Client: The target is a bacterial DUF4142 domain-containing protein: MKSSLLAASLLALVVTASAQTKVDISADGRPSRISAPKKGLNTQDKMSVMNAKVANLFEIKTSEIALKRGQNAWTKQFAKDMIKEHSAAHEELRLIAKQKGVMLDKRLPKPQMAILRKLETCPRAQFDAMYRQVQIMGHKETAMKFEKGIKGGNDGDVKGYLIKMLPAVKMHLKAAEMKMTMKM

The starting nanobody, numbered sequentially, is: QVQLQESGGGLVQPGGSLRLSCAASGRPFDIYAFSWFRQAPGKEREFVATAMLDGGETFYADSVQGRFTVSRDNAKNTVYLQMNSLKPEDTAVYYCAIVRRESRLSGRWYWGQGTQVTVSS

Predicted complex (target, then binder):
């Protein structure tokens, strides 16, 4: 209980805060001035950052499997789109997390890891249908969590990220539900 | 590009009201959200309110809930912030911001220059 977890958390917070004092990049790419110390995130805002991390990394990893194992054209194109868009979204999230002193690792929760194993091992004939259902359920959950974070959070940069990403998440969901090619 | 023009700021006594306007021009197509943020001297920029295009949902910061109302006029590409029961702690530069779709999955924030709101007794 008095273990390395506590020491690691303290070290990460201090290093992240120190690295941010001179040059900040806001979530929208606009440089921030350092006229006031940034406040730490409240519980909902921390949860929102972690939920966004899980959403982005899970989308990327499931879609990487789909590039290898996907059978039909819709699956392959959707996977390409998910990797591209969620990689960009995750890089933006990393910048916010750095500004706010939140450490992001690449680990996923056990439920997500179990789904990745199922996608990797299911018969190829079942892959496309399973991938599509994973996309539907995952995007529904993400939309719900982002709405909660917009409503309940206080941090402007975190809320700005969620507000920006929520419409894209809903568009992904509709595309998966209807098996549509997403177009500009 | 999209340009945002804010108006309606000014000096008001506590308990008073102001209505901010923000008109989007240039290429204001594919707007996902209209939002207001504010920044007081020596403080971080904070979220105030947003109106989501999809579904019509509105969201407010706790500090303004029940006092401020965001609305929009789609025909004019204009968003409004009605601010009632103003308090000295509402004093800030208020920024209009929009999210415009840049690709199938991503958006980009566009920001106005800000309008000053001062609430003083």
């Amino acid at each position: 209980m008095k273990s390395s977890l506590l020491a690691a958390s303290l070290l990460a917070l201090v290093v992240t805060a120190s690295a941010q004092t001179k040059v900040d990049i806001s979530a929208d790419g606009r440089p921030s001035r350092i006229s006031a110390p940034k406040k730490g995130l409240n519980t909902q805002d921390k949860m929102s950052v972690m939920n966004a991390k899980v959403a982005n990394l899970f989308e990327i990893k499931t879609s990487e499997i789909a590039l290898k194992r996907g059978q039909n054209a819709w699956t392959k194109q959707f996977a390409k789109d998910m990797i591209k868009e969620h990689s960009a979204a995750h890089e933006e999230l990393r910048l916010i997390a750095k500004q706010k002193g939140v450490m992001l690792d690449k680990r996923l929760p056990k439920p997500q890891m179990a789904i990745l194993r199922k996608l990797e091992t299911c018969p190829r004939a079942q892959f496309d249908a399973m991938y599509r259902q994973v996309q539907i359920m995952g995007h529904k959950e993400t939309a719900m969590k982002f709405e909660k974070g917009i409503k309940g959070g206080n941090d402007g940069d975190v809320k700005g990220y969620l507000i920006k990403m929520l419409p894209a998440v809903k568009m992904h969901l509709k595309a998966a539900e209807m098996k549509m090619t997403m177009k500009m | 590009q999209v340009q945002l023009q804010e108006s309606g700021g000014g000096l008001v006594q506590p308990g008073g009201s102001l209505r901010l306007s923000c008109a989007a021009s240039g290429r204001p197509f594919d707007i996902y959200a209209f939002s207001w943020f504010r920044q007081a001297p020596g403080k971080e920029r904070e979220f105030v309110a947003t109106a989501m295009l999809d579904g019509g949902e509105t969201f407010y910061a706790d500090s303004v809930q029940g006092r401020f109302t965001v609305s929009r006029d789609n025909a004019k590409n204009t968003v409004y912030l009605q601010m009632n029961s103003l308090k000295p702690e509402d004093t800030a530069v208020y920024y209009c911001a929009i999210v415009r779709r840049e690709s199938r999955l991503s958006g980009r924030w566009y920001w106005g220059q800000g309008t000053q709101v001062t609430v003083s007794s």

Consultant: All structures and binding effects here are predictions from modelled interfaces, not measurements.

Client: Binder Val99 packs against target Lys164, and binder Ser106 hydrogen-bonds through its backbone to target Glu85. Would you expect V99G with S106N to destabilise the complex?

Consultant: Yes, it is likely much destabilised, so the starting design stays. No reliable pose emerges, leaving the cause unclear.

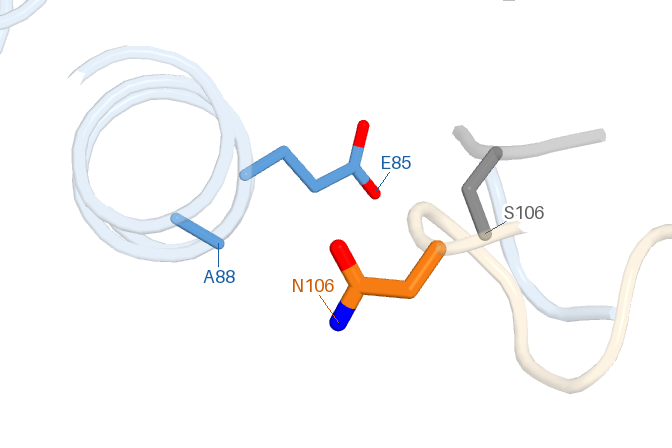
S106N near target Glu85 and Ala88, with the old side chain gray, the new one orange and target residues blue. Only one of the repeated predictions is pictured each time, with dashes for its possible hydrogen bonds; only those that persist from model to model count as bonds in the text.

Client: Binder Glu57 pairs with target Lys170 but sits near acidic Glu147, while binder Glu102 grazes target Met184. How would you describe the impact of E57K with E102V?

Consultant: Strongly positive, most likely; this becomes the best design so far. The pose shifts, Lys57 forms a salt bridge with target Glu147, and Val102 brushes target Pro167, Ala168 and Met171. Binder Asp54 takes over pairing with Lys170. Better charge matching may help, though neither substitution is tested alone.

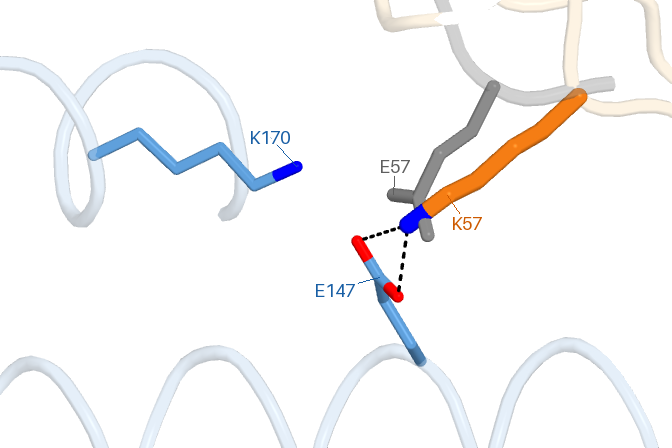
E57K with target Glu147 and Lys170.

Client: Binder Ala33 lightly touches target Ile163, as Val102 does target Met171. True or false: A33S with V102I binds less tightly than the best design so far.

Consultant: True, by prediction, so both are dropped. The contacts hardly change and do not explain the loss.

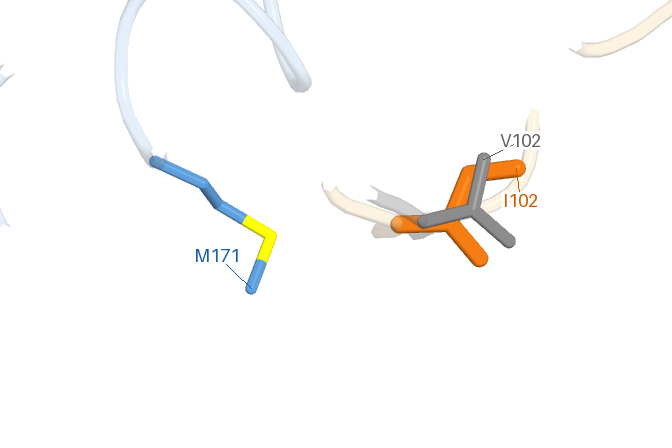
V102I beside target Met171.

Client: Binder Arg104 rests on target Glu85 and Met184. What is the binding consequence of R104Q?

Consultant: Decline, as predicted, so arginine stays. Glutamine hydrogen-bonds to the backbone of target Met182 and Lys183, but the shifted pose loses packing on target Ile163, Leu166 and Met171, which may outweigh that.

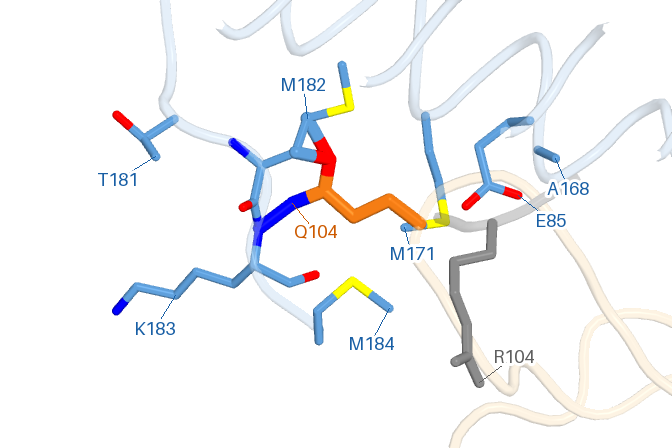
R104Q with target Glu85, Met182, Lys183 and Met184.

Client: Binder Ser103 contacts target Met171, His172 and Lys183; binder Leu105 nestles among target residues including Glu85, Ala168 and His172. Does S103M with L105W compromise recognition?

Consultant: Yes, severely in the prediction; neither is kept. Tryptophan retains leucine's contacts and adds target Val169, but Met103 loses serine's hydrogen bonds. Those losses, or the added bulk, could be responsible.

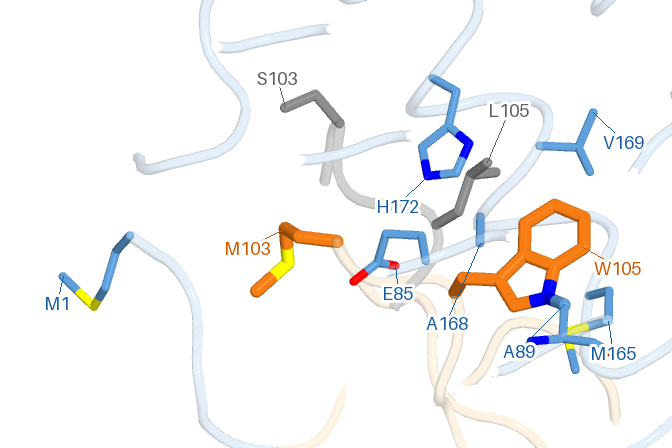
L105W and S103M with target Glu85, Ala168, Val169 and His172.

Client: Binder Ala33 only skims target Ile163. Would you expect A33Y to destabilise the complex?

Consultant: Yes, probably greatly, so alanine stays. There is no dependable pose; perhaps the ring finds no room here.

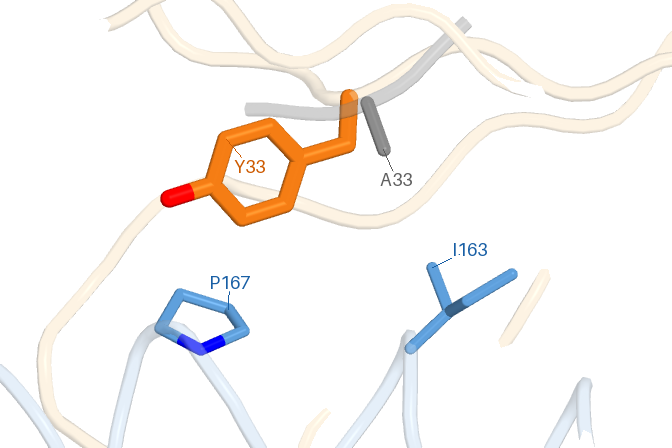
A33Y laid onto the earlier design's pose, near target Ile163 and Pro167.

Client: Binder Arg100 just reaches target Pro167. How would you describe the impact of R100V?

Consultant: Negative, most likely, and it is discarded. Valine makes no lasting target contact, and binder Ser103 loses its hold on target Met171 and His172. Arginine may support the shape of the CDR3 loop.

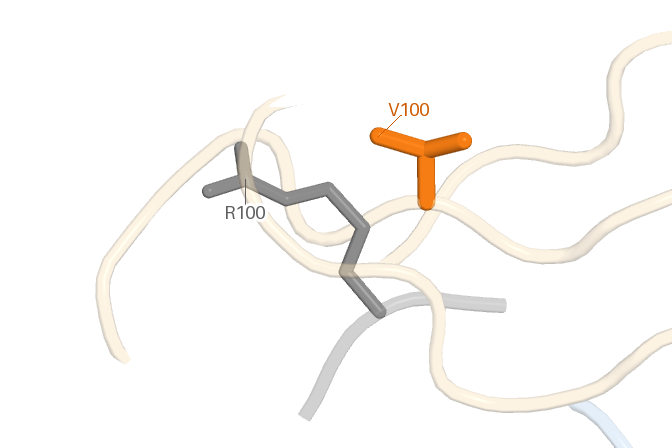
R100V, with no target residue close enough to draw.

Client: Binder Met52 packs on target Ile150, Ile163 and Leu166, and Leu105 lies against target residues including Glu85, Met165 and His172. True or false: M52F with L105Y binds less tightly.

Consultant: False; it is predicted to bind more tightly and becomes the best design so far. Phe52 extends the hydrophobic contact to target Pro167, while Tyr105 lies on target Asp81, Glu85 and His172. In the shifted pose, binder Arg104 pairs with Asp81. Fuller coverage of the nonpolar patch may help, but either substitution could be responsible.

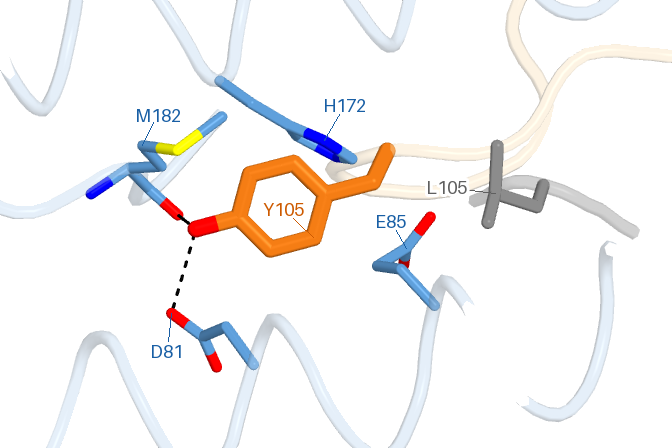
L105Y, with the old binder laid onto the new pose, near target Asp81, Glu85 and His172.

Client: Binder Thr50 packs on target Ile163, and binder Arg108 grazes target Lys164. What follows for binding from T50A with R108N?

Consultant: None to speak of is predicted, so neither is adopted. Alanine loosens the Ile163 contact while asparagine hydrogen-bonds to Lys164, possibly cancelling out.

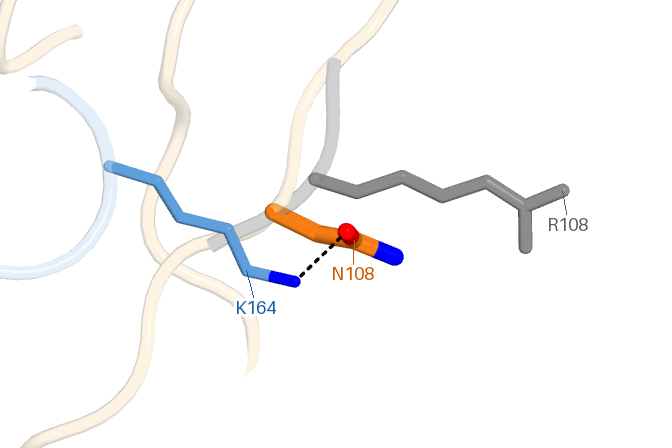
R108N beside target Lys164.

Client: Binder Tyr105 covers target Asp81, Glu85 and His172, with Ser106 just touching Glu85. Does Y105K with S106E compromise recognition?

Consultant: Yes, the predicted loss is large, and both are dropped. Lysine packs only on Glu85, and Glu106 finds no steady partner. Lost packing and an extra acid near Glu85 are plausible causes.

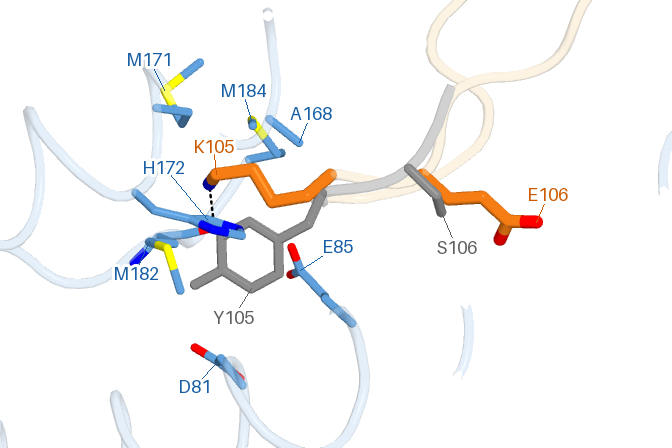
Y105K and S106E near target Asp81, Glu85 and His172.

Client: Binder Arg104 pairs with target Asp81 and packs on Met182, while Tyr105 reaches target Glu85 and His172. Would you expect R104P with Y105R to destabilise the complex?

Consultant: Yes, likely by a wide margin; neither is kept. Arg105 forms salt bridges with Asp81 and Glu85, but approaches target Lys84 and leaves His172. Proline makes little contact and may distort the loop.

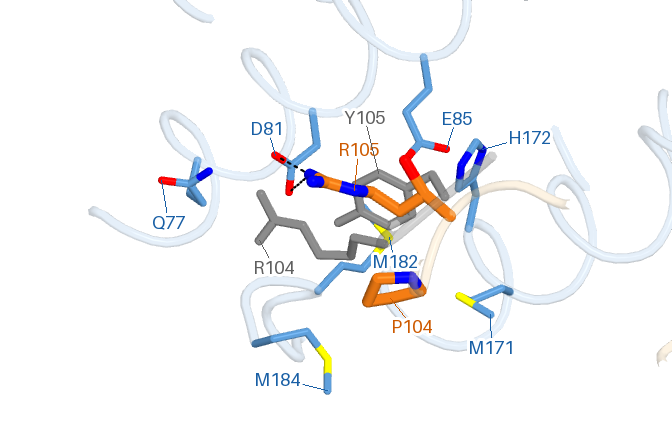
Y105R and R104P with target Asp81, Glu85, His172 and Met182.

Client: Binder Phe52 spans target Ile150, Ile163, Leu166 and Pro167; binder Asp54 brushes target Lys170. How would you describe the impact of F52M with D54S?

Consultant: Negative, most likely, so both are discarded. Methionine retains only Pro167, and serine has no stable contact. Thinner hydrophobic packing may explain it.

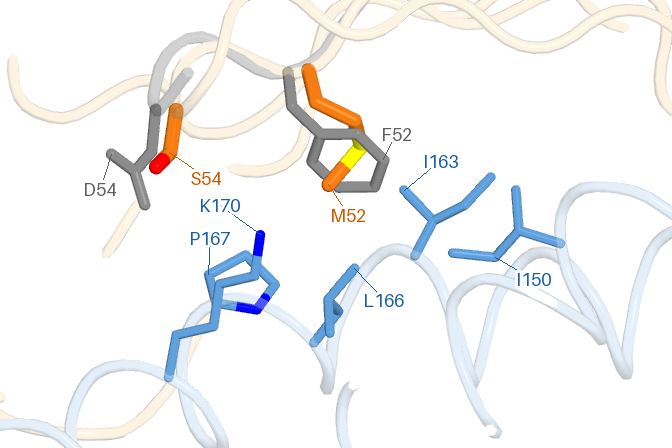
F52M and D54S with target Ile150, Ile163, Leu166, Pro167 and Lys170.

Client: Phe52 covers that same target patch, and binder Ser106 grazes target Glu85. True or false: F52I with S106D binds less tightly.

Consultant: True, much less tightly by prediction; neither is kept. Both new residues lack steady target contacts, and binder Tyr105 slides toward target Glu92. Isoleucine may be too short, or aspartate repelled by Glu85.

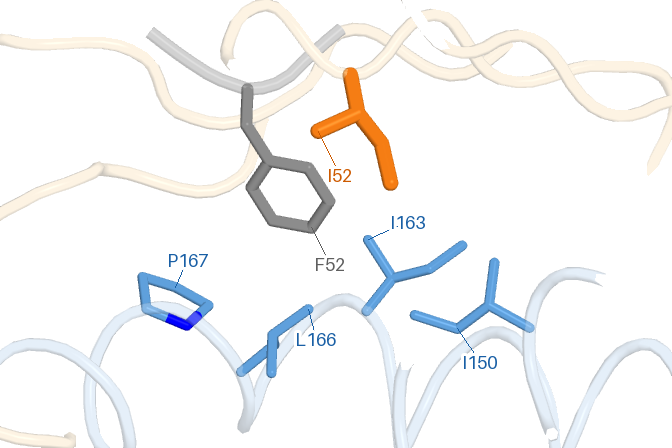
F52I near target Ile150, Ile163, Leu166 and Pro167.

Client: Binder Phe52 sits on the nonpolar patch, and Tyr105 on target Asp81, Glu85 and His172. What is the binding consequence of F52Y with Y105H?

Consultant: Decline, predicted to be steep, so both rings stay as they are. Tyr52 hydrogen-bonds to the backbone of target Ile163 but loses Ile150. His105 hydrogen-bonds to Glu85 but loses Asp81 and His172. The new bonds apparently do not repay the lost packing.

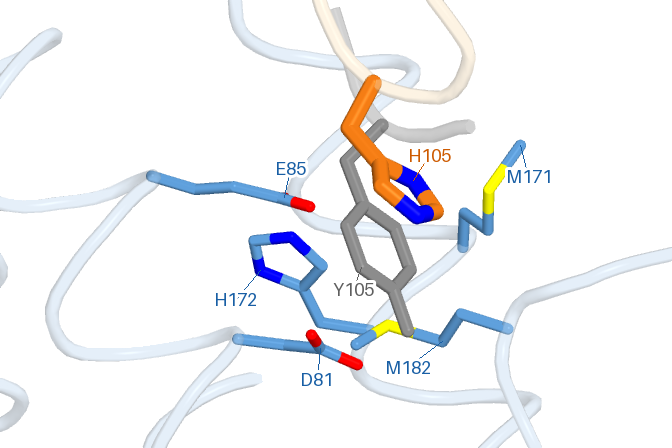
Y105H with target Asp81, Glu85, His172 and Met182.

Client: Binder Tyr32 packs on target Pro167 and Met171, and Tyr105 lies against the target's two acids and His172. Does Y32M with Y105D compromise recognition?

Consultant: No, recognition is predicted to be about the same, and the best design so far stands. Met32 keeps Pro167, while Asp105 sits against like-charged target Glu85. The contacts do not explain this tolerance; one substitution may offset the other.

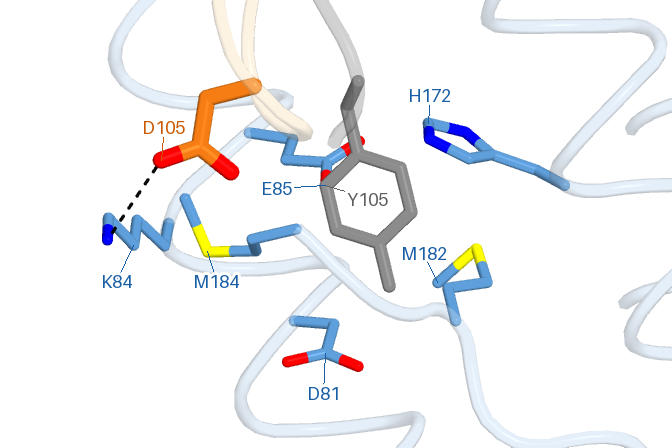
Y105D near target Asp81, Glu85 and His172.

Client: Binder Arg104 contacts target Asp81 and Met182; Tyr105 also touches Asp81, plus Glu85 and His172. Would you expect R104K with Y105N to destabilise the complex?

Consultant: Yes, it likely is destabilised, so both are dropped. Lysine preserves the Asp81 salt bridge, and asparagine hydrogen-bonds to Glu85. The pose shifts, but the contacts offer no clear cause.

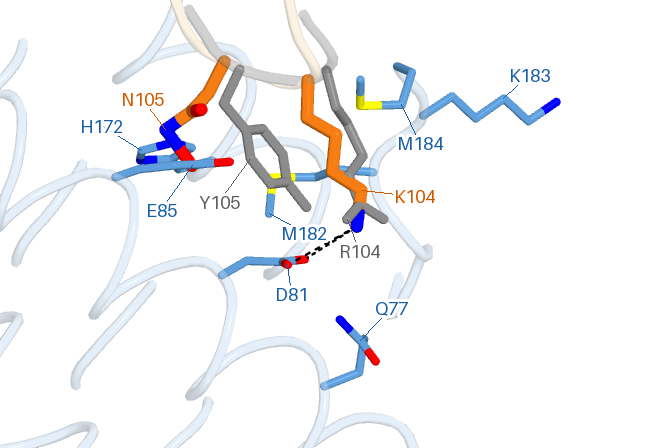
Y105N and R104K with target Asp81, Glu85, His172 and Met182.

Client: Binder Tyr32 rests on target Pro167 and Met171. How would you describe the impact of Y32L alone?

Consultant: Positive, most likely, and it is kept. Leucine holds Pro167, binder Arg101 now packs on Met171, and Tyr105 reaches target Ala175. The smaller side chain may let CDR3 settle closer.

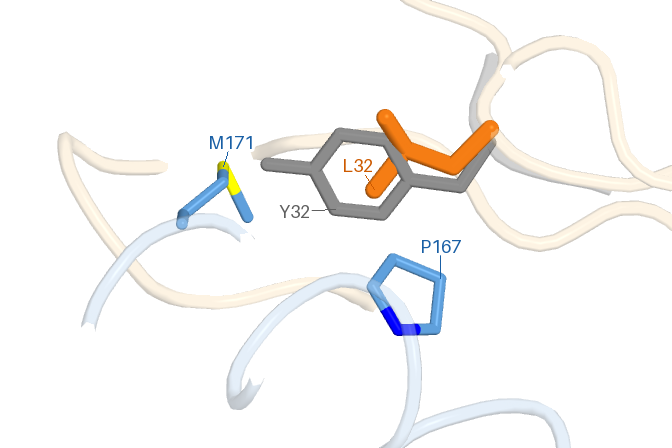
Y32L with target Pro167 and Met171.

Client: Which design is best overall?

Consultant: This last one, carrying Y32L, M52F, E57K, E102V and L105Y. It is predicted to bind far better than the start, with a confidently modelled interface: QVQLQESGGGLVQPGGSLRLSCAASGRPFDILAFSWFRQAPGKEREFVATAFLDGGKTFYADSVQGRFTVSRDNAKNTVYLQMNSLKPEDTAVYYCAIVRRVSRYSGRWYWGQGTQVTVSS

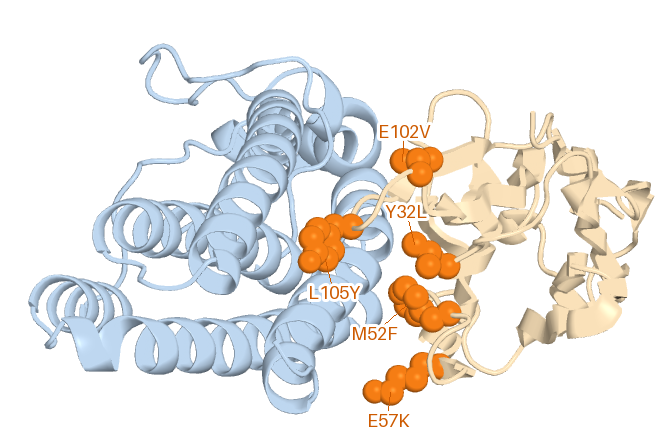
The final complex, with the target pale blue, the binder pale orange and side chains differing from the start as orange spheres.

Client: What does this target want from a binder?

Consultant: The predictions favor hydrophobic coverage of target Ile150, Ile163, Leu166 and Pro167, here by binder Phe52, Leu32, Phe47, Phe59 and Trp109. Around it, they favor matched charges: binder Lys57 with target Glu147, and binder Glu44 with target Lys100. Binder Tyr105 provides broad packing from target Asp81 and Glu85 to His172 and Ala175, although aspartate there is tolerated alongside Y32M.

They also favor keeping binder position 33 small and arginines at 100 and 104, and avoiding trades of packing for isolated polar bonds. Every design replacing binder Ser106, which finally hydrogen-bonds to target Glu85, fares much worse in the predictions. Each carries a second substitution, however, so that lesson, like those for positions 52, 57 and 105, remains tentative.